Researcher: The target is a bacterial BrnT family toxin, possibly one domain of it: MNLIYNGFEWDKGNTDKSFLKHGVSCEEAEQIFGLDPFIFEDSKHSTLQEKRFIALGETISAKLLFIAFTLRKNLLRIISARPMSQKERTWHENQRKKESF
The starting binder is an antibody Fv, heavy chain then light chain: VH: EVQLQESGPSLVKPSQTLSLTCSVTGDTGDAGYWSWIRKFPGNKLEYMGYIRSTGRTKYHPSLKSRISITRDTSKNQHYLQLSSVTTEDTATYYCANLGFEYWGEGTLVTVSA VL: DIVLTQSPATLSVTPGDSVSLSCRASQSVSRLLHWYQQKSHESPRLLIKYASTLESGIPSRFSGSGSGTDFTLSINSVETEDFGMYFCQQVYTPSFTFGGGTKLEIK

This is the structural model for those sequences.
């Protein structure tokens, strides 16, 4: 899936949320979007007014992250960022092997 | 603690392939990215590319036709090959982790007839 | 490609002075910018990651600030071991571009 965005949206509602809950900084969460993440629509949490997405990706420190996000006026708003679960890590590794040939 | 060390020939002739080894010691786990960086005379640094633990690579576009980064996980080693070198490839070559916390000591490679 | 422009190219100071080194990106890199020191005959040493986070073992006289396109490395009360080259690097895109460097030298 191709995303078009001009940057990230941060405010008090999301700036510290993932760090306090999961130890994932804003910088780590942003970084995965530049390192070829896998992106899907989150149909469970999407509405007609606001589609939600999930990104699975890695930081430069090889930290494996699950990011829930939305797009607002061409800005990417991270809703939550957490480490991948074991099932998500397994899926992610298998998809990366397919890309490597 | 993680330690990195580059090794390989210090002199390479034009048109040959530059081949370097990065040996990694310490606990790096199974996941990670390993990078090659070079510093030209005149203090210009160039990021060359990385390899992931899965074998997936990413290369600087200017080097894409000439560069290969590979790995041998059983030896905890990563390799750089740069083909068709010219004198403009003379540089100090470093390996590093992708987070750039750990760098090798660097090895000067001179490309000269 | 993202170009990082560092200024000044050379900064001559006396130990004890406080200094600021500039790095400007050709487009926003958010806060995904690292700073390095490199002394003669040594490998680069990570000082600051993500614009402002001091790397473990780095003296507190070093600090970083900025976001977007304009970044600053500050050294409060320069010491003799601080002379050398300083580089910024963007970690926003996989090109991981470095700046051209600033040489910090004794006056």
């Amino acid at each position: 899936m191709n995303l078009i965005y001009n940057g990230f949206e941060w405010d008090k509602g999301n700036t510290d949320k993932s760090f306090l809950k999961h130890g994932v900084s804003c910088e780590e969460a942003e970084q995965i979007f530049g390192l070829d993440p896998f992106i899907f629509e989150d149909s469970k949490h999407s509405t007609l007014q606001e589609k939600r997405f999930i990104a699975l990706g890695e930081t430069i420190s090889a930290k494996l992250l699950f990011i829930a996000f939305t797009l607002r006026k061409n800005l990417l708003r991270i809703i939550s960022a957490r480490p991948m679960s074991q099932k998500e890590r397994t899926w992610h590794e298998n998809q990366r092997k397919k890309e490597s040939f | 603690e993680v330690q990195l060390q580059e090794s390989g020939p210090s002199l390479v002739k034009p048109s040959q392939t530059l081949s370097l080894t990065c040996s990694v010691t310490g606990d790096t786990g199974d996941a990670g990215y390993w990078s090659w960086i070079r510093k030209f005379p005149g203090n210009k640094l160039e990021y060359m590319g990385y390899i992931r633990s899965t074998g997936r690579t990413k290369y600087h576009p200017s080097l894409k036709s000439r560069i290969s980064i590979t790995r041998d996980t059983s030896k905890n080693q990563h390799y750089l090959q740069l083909s068709s070198v010219t004198t403009e490839d003379t540089a100090t070559y470093y390996c590093a982790n992708l987070g750039f916390e750990y760098w090798g000591e660097g090895t000067l490679v001179t490309v000269s007839a | 490609d993202i170009v990082l422009t560092q200024s000044p190219a050379t900064l001559s100071v006396t130990p004890g002075d406080s200094v600021s080194l500039s790095c400007r990106a050709s487009q926003s890199v958010s806060r995904l910018l690292h700073w390095y020191q490199q002394k003669s005959h040594e490998s680069p040493r990570l000082l600051i990651k993500y614009a402002s986070t001091l790397e473990s073992g780095i003296p507190s006289r070093f600090s970083g600030s900025g976001s977007g396109t304009d970044f600053t490395l500050s050294i409060n009360s320069v010491e003799t071991e601080d002379f050398g080259m300083y580089f910024c690097q963007q970690v926003y895109t996989p090109s991981f571009t470095f700046g051209g460097g600033t040489k910090l030298e004794i006056k």
Where does it sit on the target?

Modeller: On a mixed patch: helix residues E27, E30, Q31, G34, E93, R96 and E99, strand residues E58, T59 and A62, and loop residues L35, D36, I60 and S61. It is rich in acids, with a greasy spot at L35 and I60. Binder residues carry H: or L:, target residues no prefix, and numbers run sequentially along each chain.

The structures and the binding outcomes here are all computed, not measured. Whether any design really binds is unknown.

Researcher: What holds the starting design there?

Modeller: In the heavy chain, H:Y33 bonds to E58, H:R52 pairs with E58 and reaches the backbone of L35, and H:R56 and H:K58 pair with D36. In the light chain, L:R31 pairs with E27, L:Y50 bonds to Q31, and L:F96 covers L35 and I60. A mutated design replaces the best design so far only if it is superior by the score.

Researcher: Step 1 is H:G29N/G32E, both in CDR-H1. What do the glycines do?

Modeller: H:G29 has no steady contact with the target, and H:G32 only grazes A62. The pair is far inferior by the score, so the start stays the best design so far. Neither new side chain finds a steady contact, and L:V91 loses its backbone H-bond to Q31. One likely factor is the negative charge H:G32E brings to an acidic surface, but the two mutations are not separated.

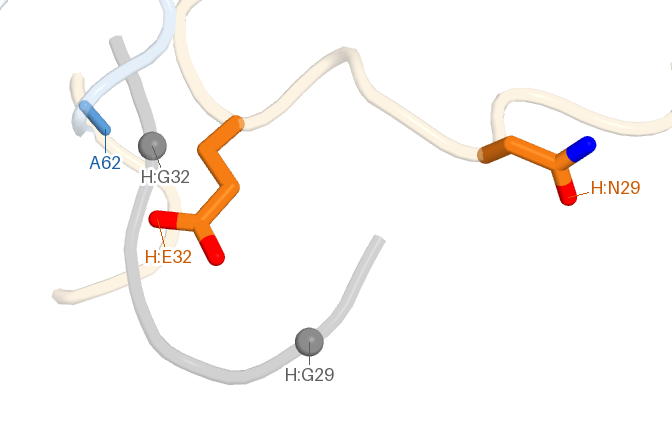
H:G32E and H:G29N near target A62, with old side chains in gray, new ones in orange and target residues in blue. Throughout, dashed lines are the polar contacts of just the one model drawn; some don't hold up in repeat predictions, and the text doesn't count them.

Researcher: Step 2 is H:L98G in CDR-H3 with L:Y92I in CDR-L3. What do the old residues touch?

Modeller: H:L98 packs against I60, and L:Y92 against F8. By the score the double mutant is superior, and it becomes the best design so far. Yet the new residues touch less: H:G98 has slight contact with I60, and L:I92 with G34. H:Y33 now packs on I60 as well. Perhaps the smaller side chains let neighbours settle better, but the contacts alone don't explain the gain.

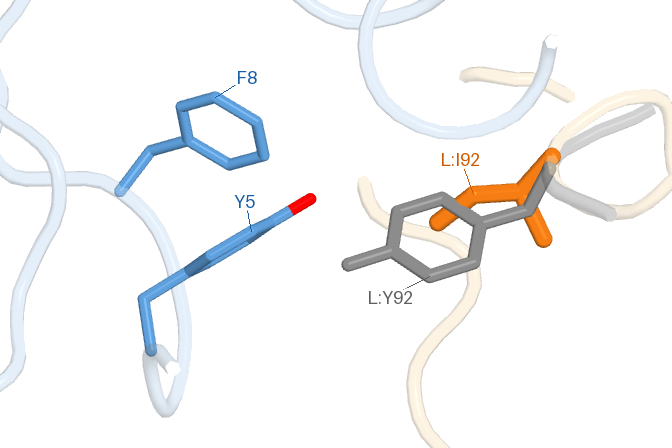
L:Y92I, with target residues Y5 and F8.

Researcher: Step 3 puts H:T54V in CDR-H2 together with L:F96I in CDR-L3.

Modeller: H:T54 lies against R96, while the L:F96 ring covers L35 and I60. The result is far inferior by the score, and the step 2 design is kept. H:V54 leaves R96 for E93 and K97, and L:I96 keeps I60 but loses L35. H:F100 and L:V91 also come away from I60. A likely reason is the shrinking greasy contact around L35 and I60, though the blame can't be divided.

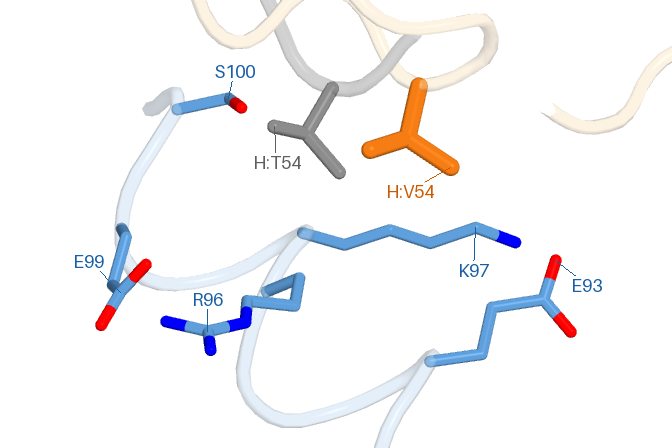
H:T54V, with target residues E93, R96, K97, E99 and S100.

Researcher: Step 4 is H:R56N/L:L32T/V91T. What are those three doing beforehand?

Modeller: H:R56 forms salt bridges with D36 and E99, despite the like charge of R96 nearby. L:L32 packs on E27 and Q31. L:V91 packs on I60 and makes a backbone H-bond to Q31. This triple mutant is inferior by the score and is dropped. H:N56 does find H-bonds, to E99, S100 and the backbone of R96, and L:T91 adds a side-chain H-bond to Q31. But L:T32 has only faint contact, and both L:V91's packing on I60 and L:Y50's H-bond to Q31 are gone. The new polar bonds probably don't repay the lost charge pairs and packing.

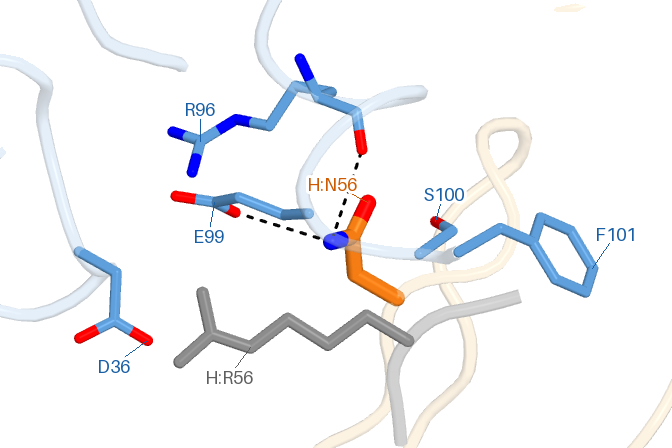
H:R56N, with target residues D36, R96, E99, S100 and F101.

Researcher: Step 5 tries an aromatic at the same place: H:R56F/T57G with L:L32T.

Modeller: The old H:R56 and L:L32 contacts are as before, and H:T57 has no steady one. By the score this version is far inferior, so the best design so far is unchanged. H:F56 still lies on D36 and E99 but can't pair with their charges. H:K58 picks up a salt bridge with D36, while L:T32 is left with slight contacts and L:V91 leaves I60. An uncharged ring is likely a poor match for two acids, though the other mutations may share the cost.

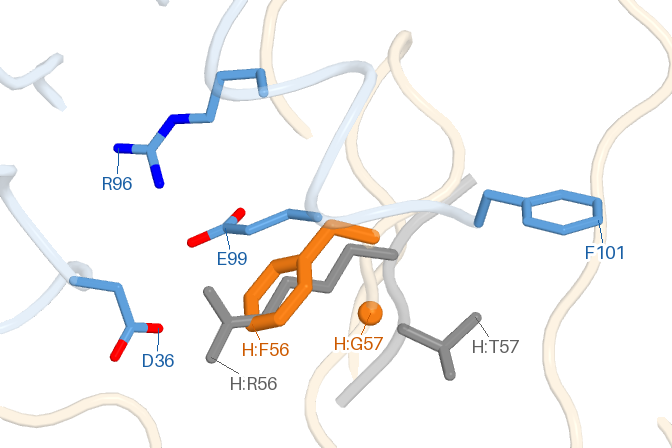
H:R56F and H:T57G, with target residues D36, R96, E99 and F101.

Researcher: Step 6 changes three contact residues: H:R52A/L:R31K/Y50S.

Modeller: H:R52 bonds through its side chain to the backbone of L35, L:R31 packs on and pairs with E27, and L:Y50 packs on E27 and Q31 with an H-bond to Q31. The mutant is far inferior by the score and is not carried forward. The model gives no trustworthy placement, so no new contacts can be read. Altering several anchors at once may be too much for this site, but the step can't say which matters most.

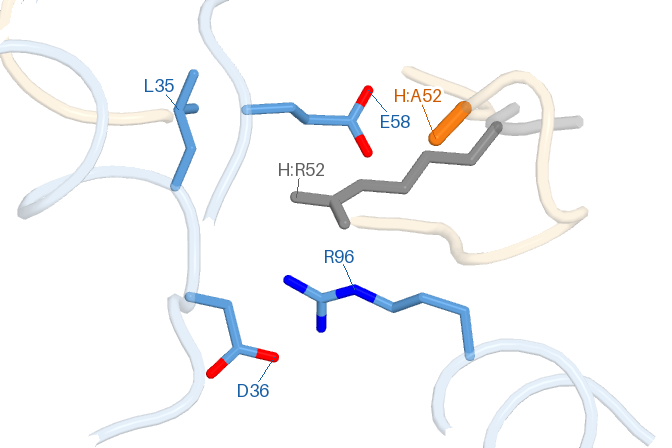
H:R52A, with target residues L35, D36, E58 and R96.

Researcher: Step 7 stays in the heavy chain: H:G32E/R52N/T57A.

Modeller: H:G32 brushes E58 and A62, H:R52 holds the backbone of L35, and H:T57 has no steady contact. The combination proves inferior by the score, and the step 2 design stands. H:N52 is left with a light touch on E58, H:E32 with one on S61, and H:A57 with nothing steady. H:Y33 trades I60 for A62. Asparagine is shorter and uncharged, which probably explains the lost hold on L35.

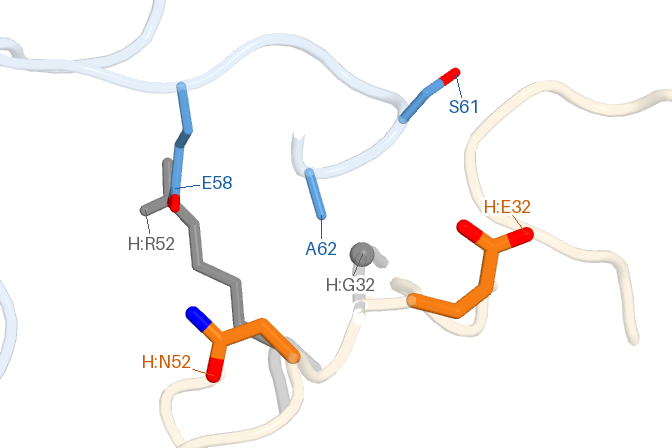
H:R52N and H:G32E near target E58, S61 and A62, with the old binder laid onto the new pose.

Researcher: Step 8 is a CDR-H1 triple, H:A31K/Y33W/W34R.

Modeller: H:Y33 packs on L35, E58 and I60, H:A31 grazes A62, and H:W34 has no steady contact with the target. The triple is superior by the score and becomes the best design so far. H:W33 keeps all three neighbours and adds an H-bond to E58. H:K31 and H:R34 touch nothing steadily. The larger aromatic that can also bond to an acid may help, but the three mutations aren't separated, and two of them have no visible explanation.

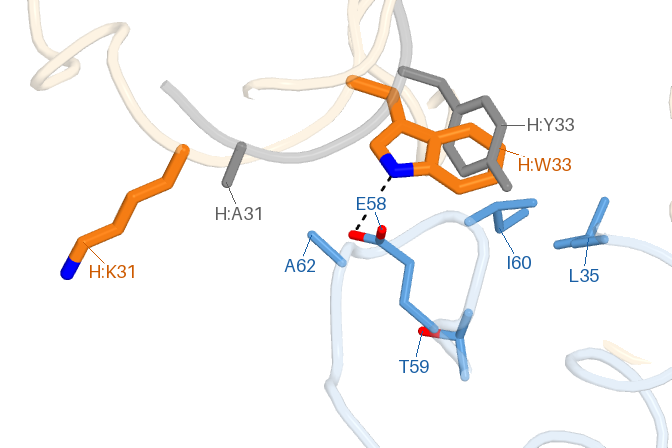
H:Y33W and H:A31K, with target residues L35, E58, T59, I60 and A62.

Researcher: Step 9 reverses one of those and adds two: H:W33Y/T54S with L:V91L.

Modeller: H:W33 has the contacts just described, H:T54 packs on R96, and L:V91 holds Q31 through its backbone and packs on I60. By the score, this is far inferior, so the step 8 design remains. H:Y33 loses E58, H:S54 loses R96, and L:L91 only skims G34 and L35. There are gains, including a salt bridge from L:R31 to E30, but they don't appear to offset the scattered losses.

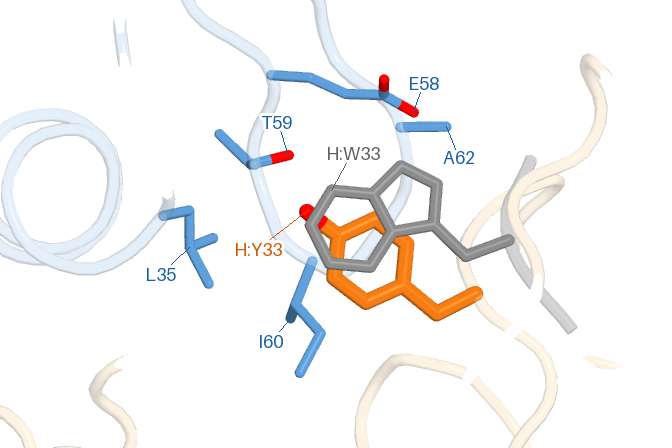
H:W33Y, with target residues L35, E58, T59, I60 and A62.

Researcher: Step 10 pairs H:W33Y with H:G32E.

Modeller: H:G32 again just grazes A62, and H:W33 is as before. The pair is inferior by the score and is set aside. H:Y33 keeps E58 and I60 but drops L35, and H:E32 still only grazes A62. H:G99 loses its backbone bond with I60. The smaller ring and the extra negative charge are both plausible causes.

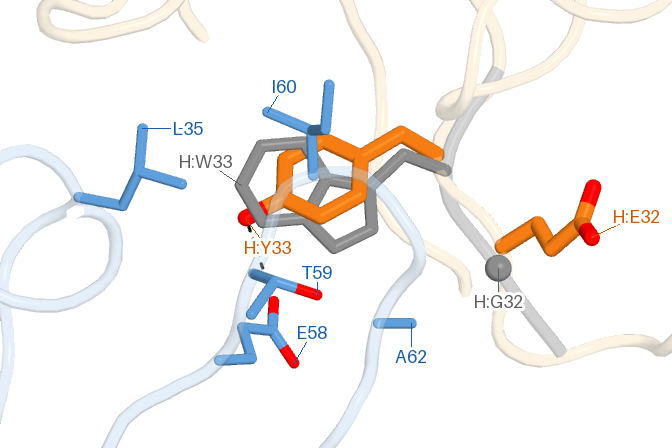
H:W33Y and H:G32E, with target residues L35, E58, T59, I60 and A62.

Researcher: Step 11 keeps H:W33Y but pairs it with H:G29N.

Modeller: H:G29 has no steady contact, while H:W33 packs on L35, E58 and I60 and bonds to E58. This mutant is also inferior by the score, and the best design so far holds. H:Y33 keeps its packing on L35 and E58 but loses I60 and the H-bond to E58. H:N29 touches nothing steadily, and L:P94 leaves L35. Tyrosine's smaller surface is a likely contributor.

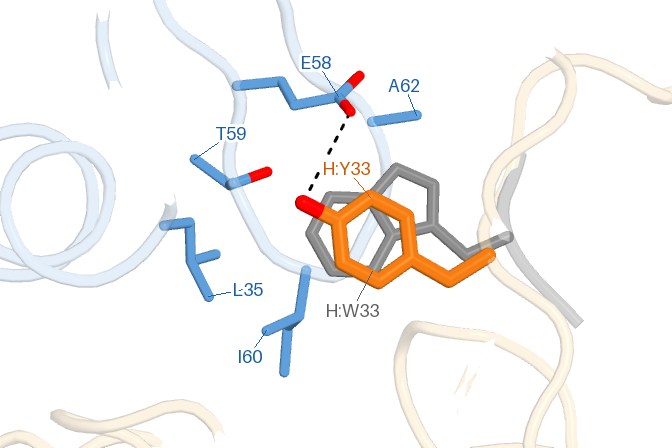
H:W33Y, with target residues L35, E58, T59, I60 and A62.

Researcher: Step 12 is H:W33Y/R52N.

Modeller: In this background H:R52 has a salt bridge with E58 as well as its bond to the backbone of L35, with R96 close by. The double mutant is inferior by the score, so nothing carries over. H:Y33 keeps the old tryptophan contacts, but H:N52 has only a slight one with E58. L:V91 also leaves I60. The lost arginine charge is the clearest candidate.

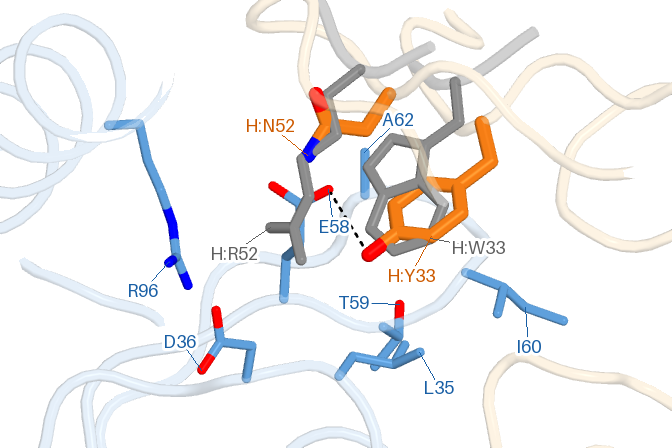
H:W33Y and H:R52N, with target residues L35, D36, E58, T59, I60, A62 and R96.

Researcher: Step 13 is H:W33Y/K58Y with L:V91L.

Modeller: H:K58 forms a salt bridge with D36, and the other two are as described. The triple turns out inferior by the score and is rejected. H:Y58 has no steady contact, L:L91 only brushes Q31 and I60, and H:Y33 loses its H-bond to E58. Swapping a positive charge for a neutral ring beside D36 probably hurts, though it isn't tested alone.

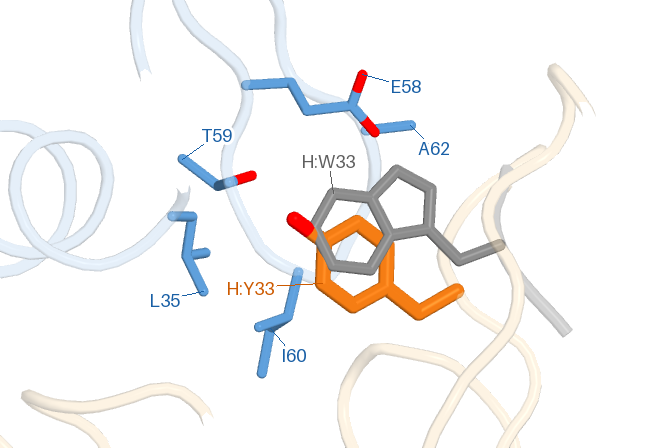
H:W33Y, with target residues L35, E58, T59, I60 and A62.

Researcher: Step 14 revisits three anchors: H:R52T/L:R31P/Y50N.

Modeller: These hold E58 and L35, E27, and E27 with Q31, respectively. The outcome is far inferior by the score, and the step 8 design stays. The model again has no reliable placement, so the new contacts are unknown. Two positive charges facing acids are gone, a likely part of the problem.

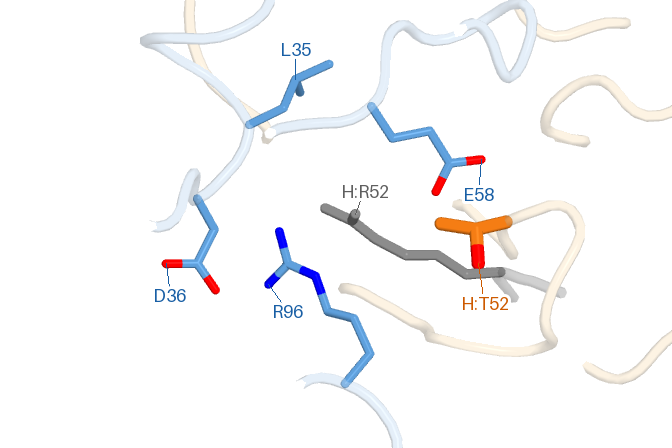
H:R52T, with target residues L35, D36, E58 and R96.

Researcher: Step 15 leaves H:W33 alone and makes H:R52N with L:V91L.

Modeller: The old contacts are those already given for H:R52 and L:V91. This pair is far inferior by the score and is not kept. The binder shifts on the target. H:N52 still bonds to E58 but loses the backbone of L35, L:L91 only skims G34 and L35, and H:T54 leaves R96. A neutral side chain probably can't replace arginine here, even when it reaches E58.

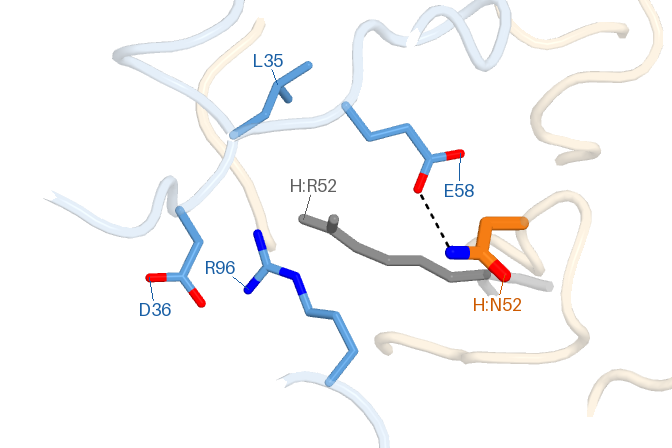
H:R52N, with target residues L35, D36, E58 and R96.

Researcher: Which design is the overall best?

Modeller: The step 8 design, which is far superior to the start by the score. It carries H:A31K/Y33W/W34R/L98G and L:Y92I: VH: EVQLQESGPSLVKPSQTLSLTCSVTGDTGDKGWRSWIRKFPGNKLEYMGYIRSTGRTKYHPSLKSRISITRDTSKNQHYLQLSSVTTEDTATYYCANGGFEYWGEGTLVTVSA VL: DIVLTQSPATLSVTPGDSVSLSCRASQSVSRLLHWYQQKSHESPRLLIKYASTLESGIPSRFSGSGSGTDFTLSINSVETEDFGMYFCQQVITPSFTFGGGTKLEIK

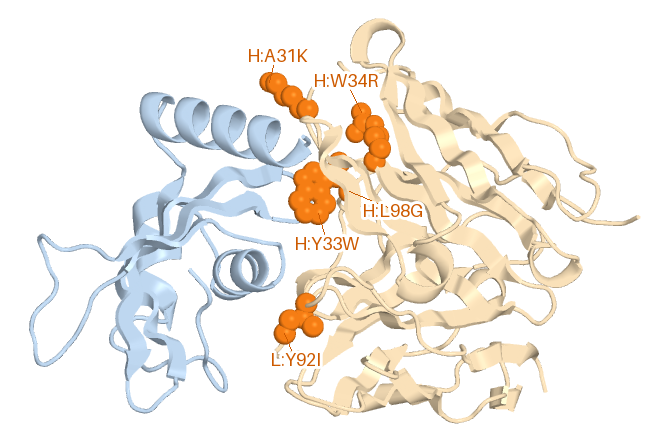
The whole final complex, with the target in pale blue, the binder in pale orange and the side chains that differ from the start as orange spheres.

Researcher: So what does this target want from a binder?

Modeller: The predictions favor positive charge facing its acids. Arginine at H:52 suits E58 and the backbone of L35; alanine, asparagine and threonine all sit in inferior designs. Arginine at L:31 suits E27, lysine at H:58 suits D36, and arginine at H:56 suits the D36 and E99 side.

Around L35 and I60 they favor greasy and aromatic groups: tryptophan at H:33, phenylalanine at L:96 and valine at L:91, whose backbone also holds Q31. Tyrosine at L:50 and leucine at L:32 cover the neighbouring helix, and threonine at H:54 suits R96.

Avoid neutral swaps at the charged positions, threonine or leucine at L:91, and glutamate at H:32. All of these mutations came in groups, so each lesson is a lean rather than a proof. That includes tryptophan over tyrosine at H:33, and the gains with glycine at H:98 and isoleucine at L:92. Lysine at H:31 and arginine at H:34 belong to the best design, but their contacts don't show why.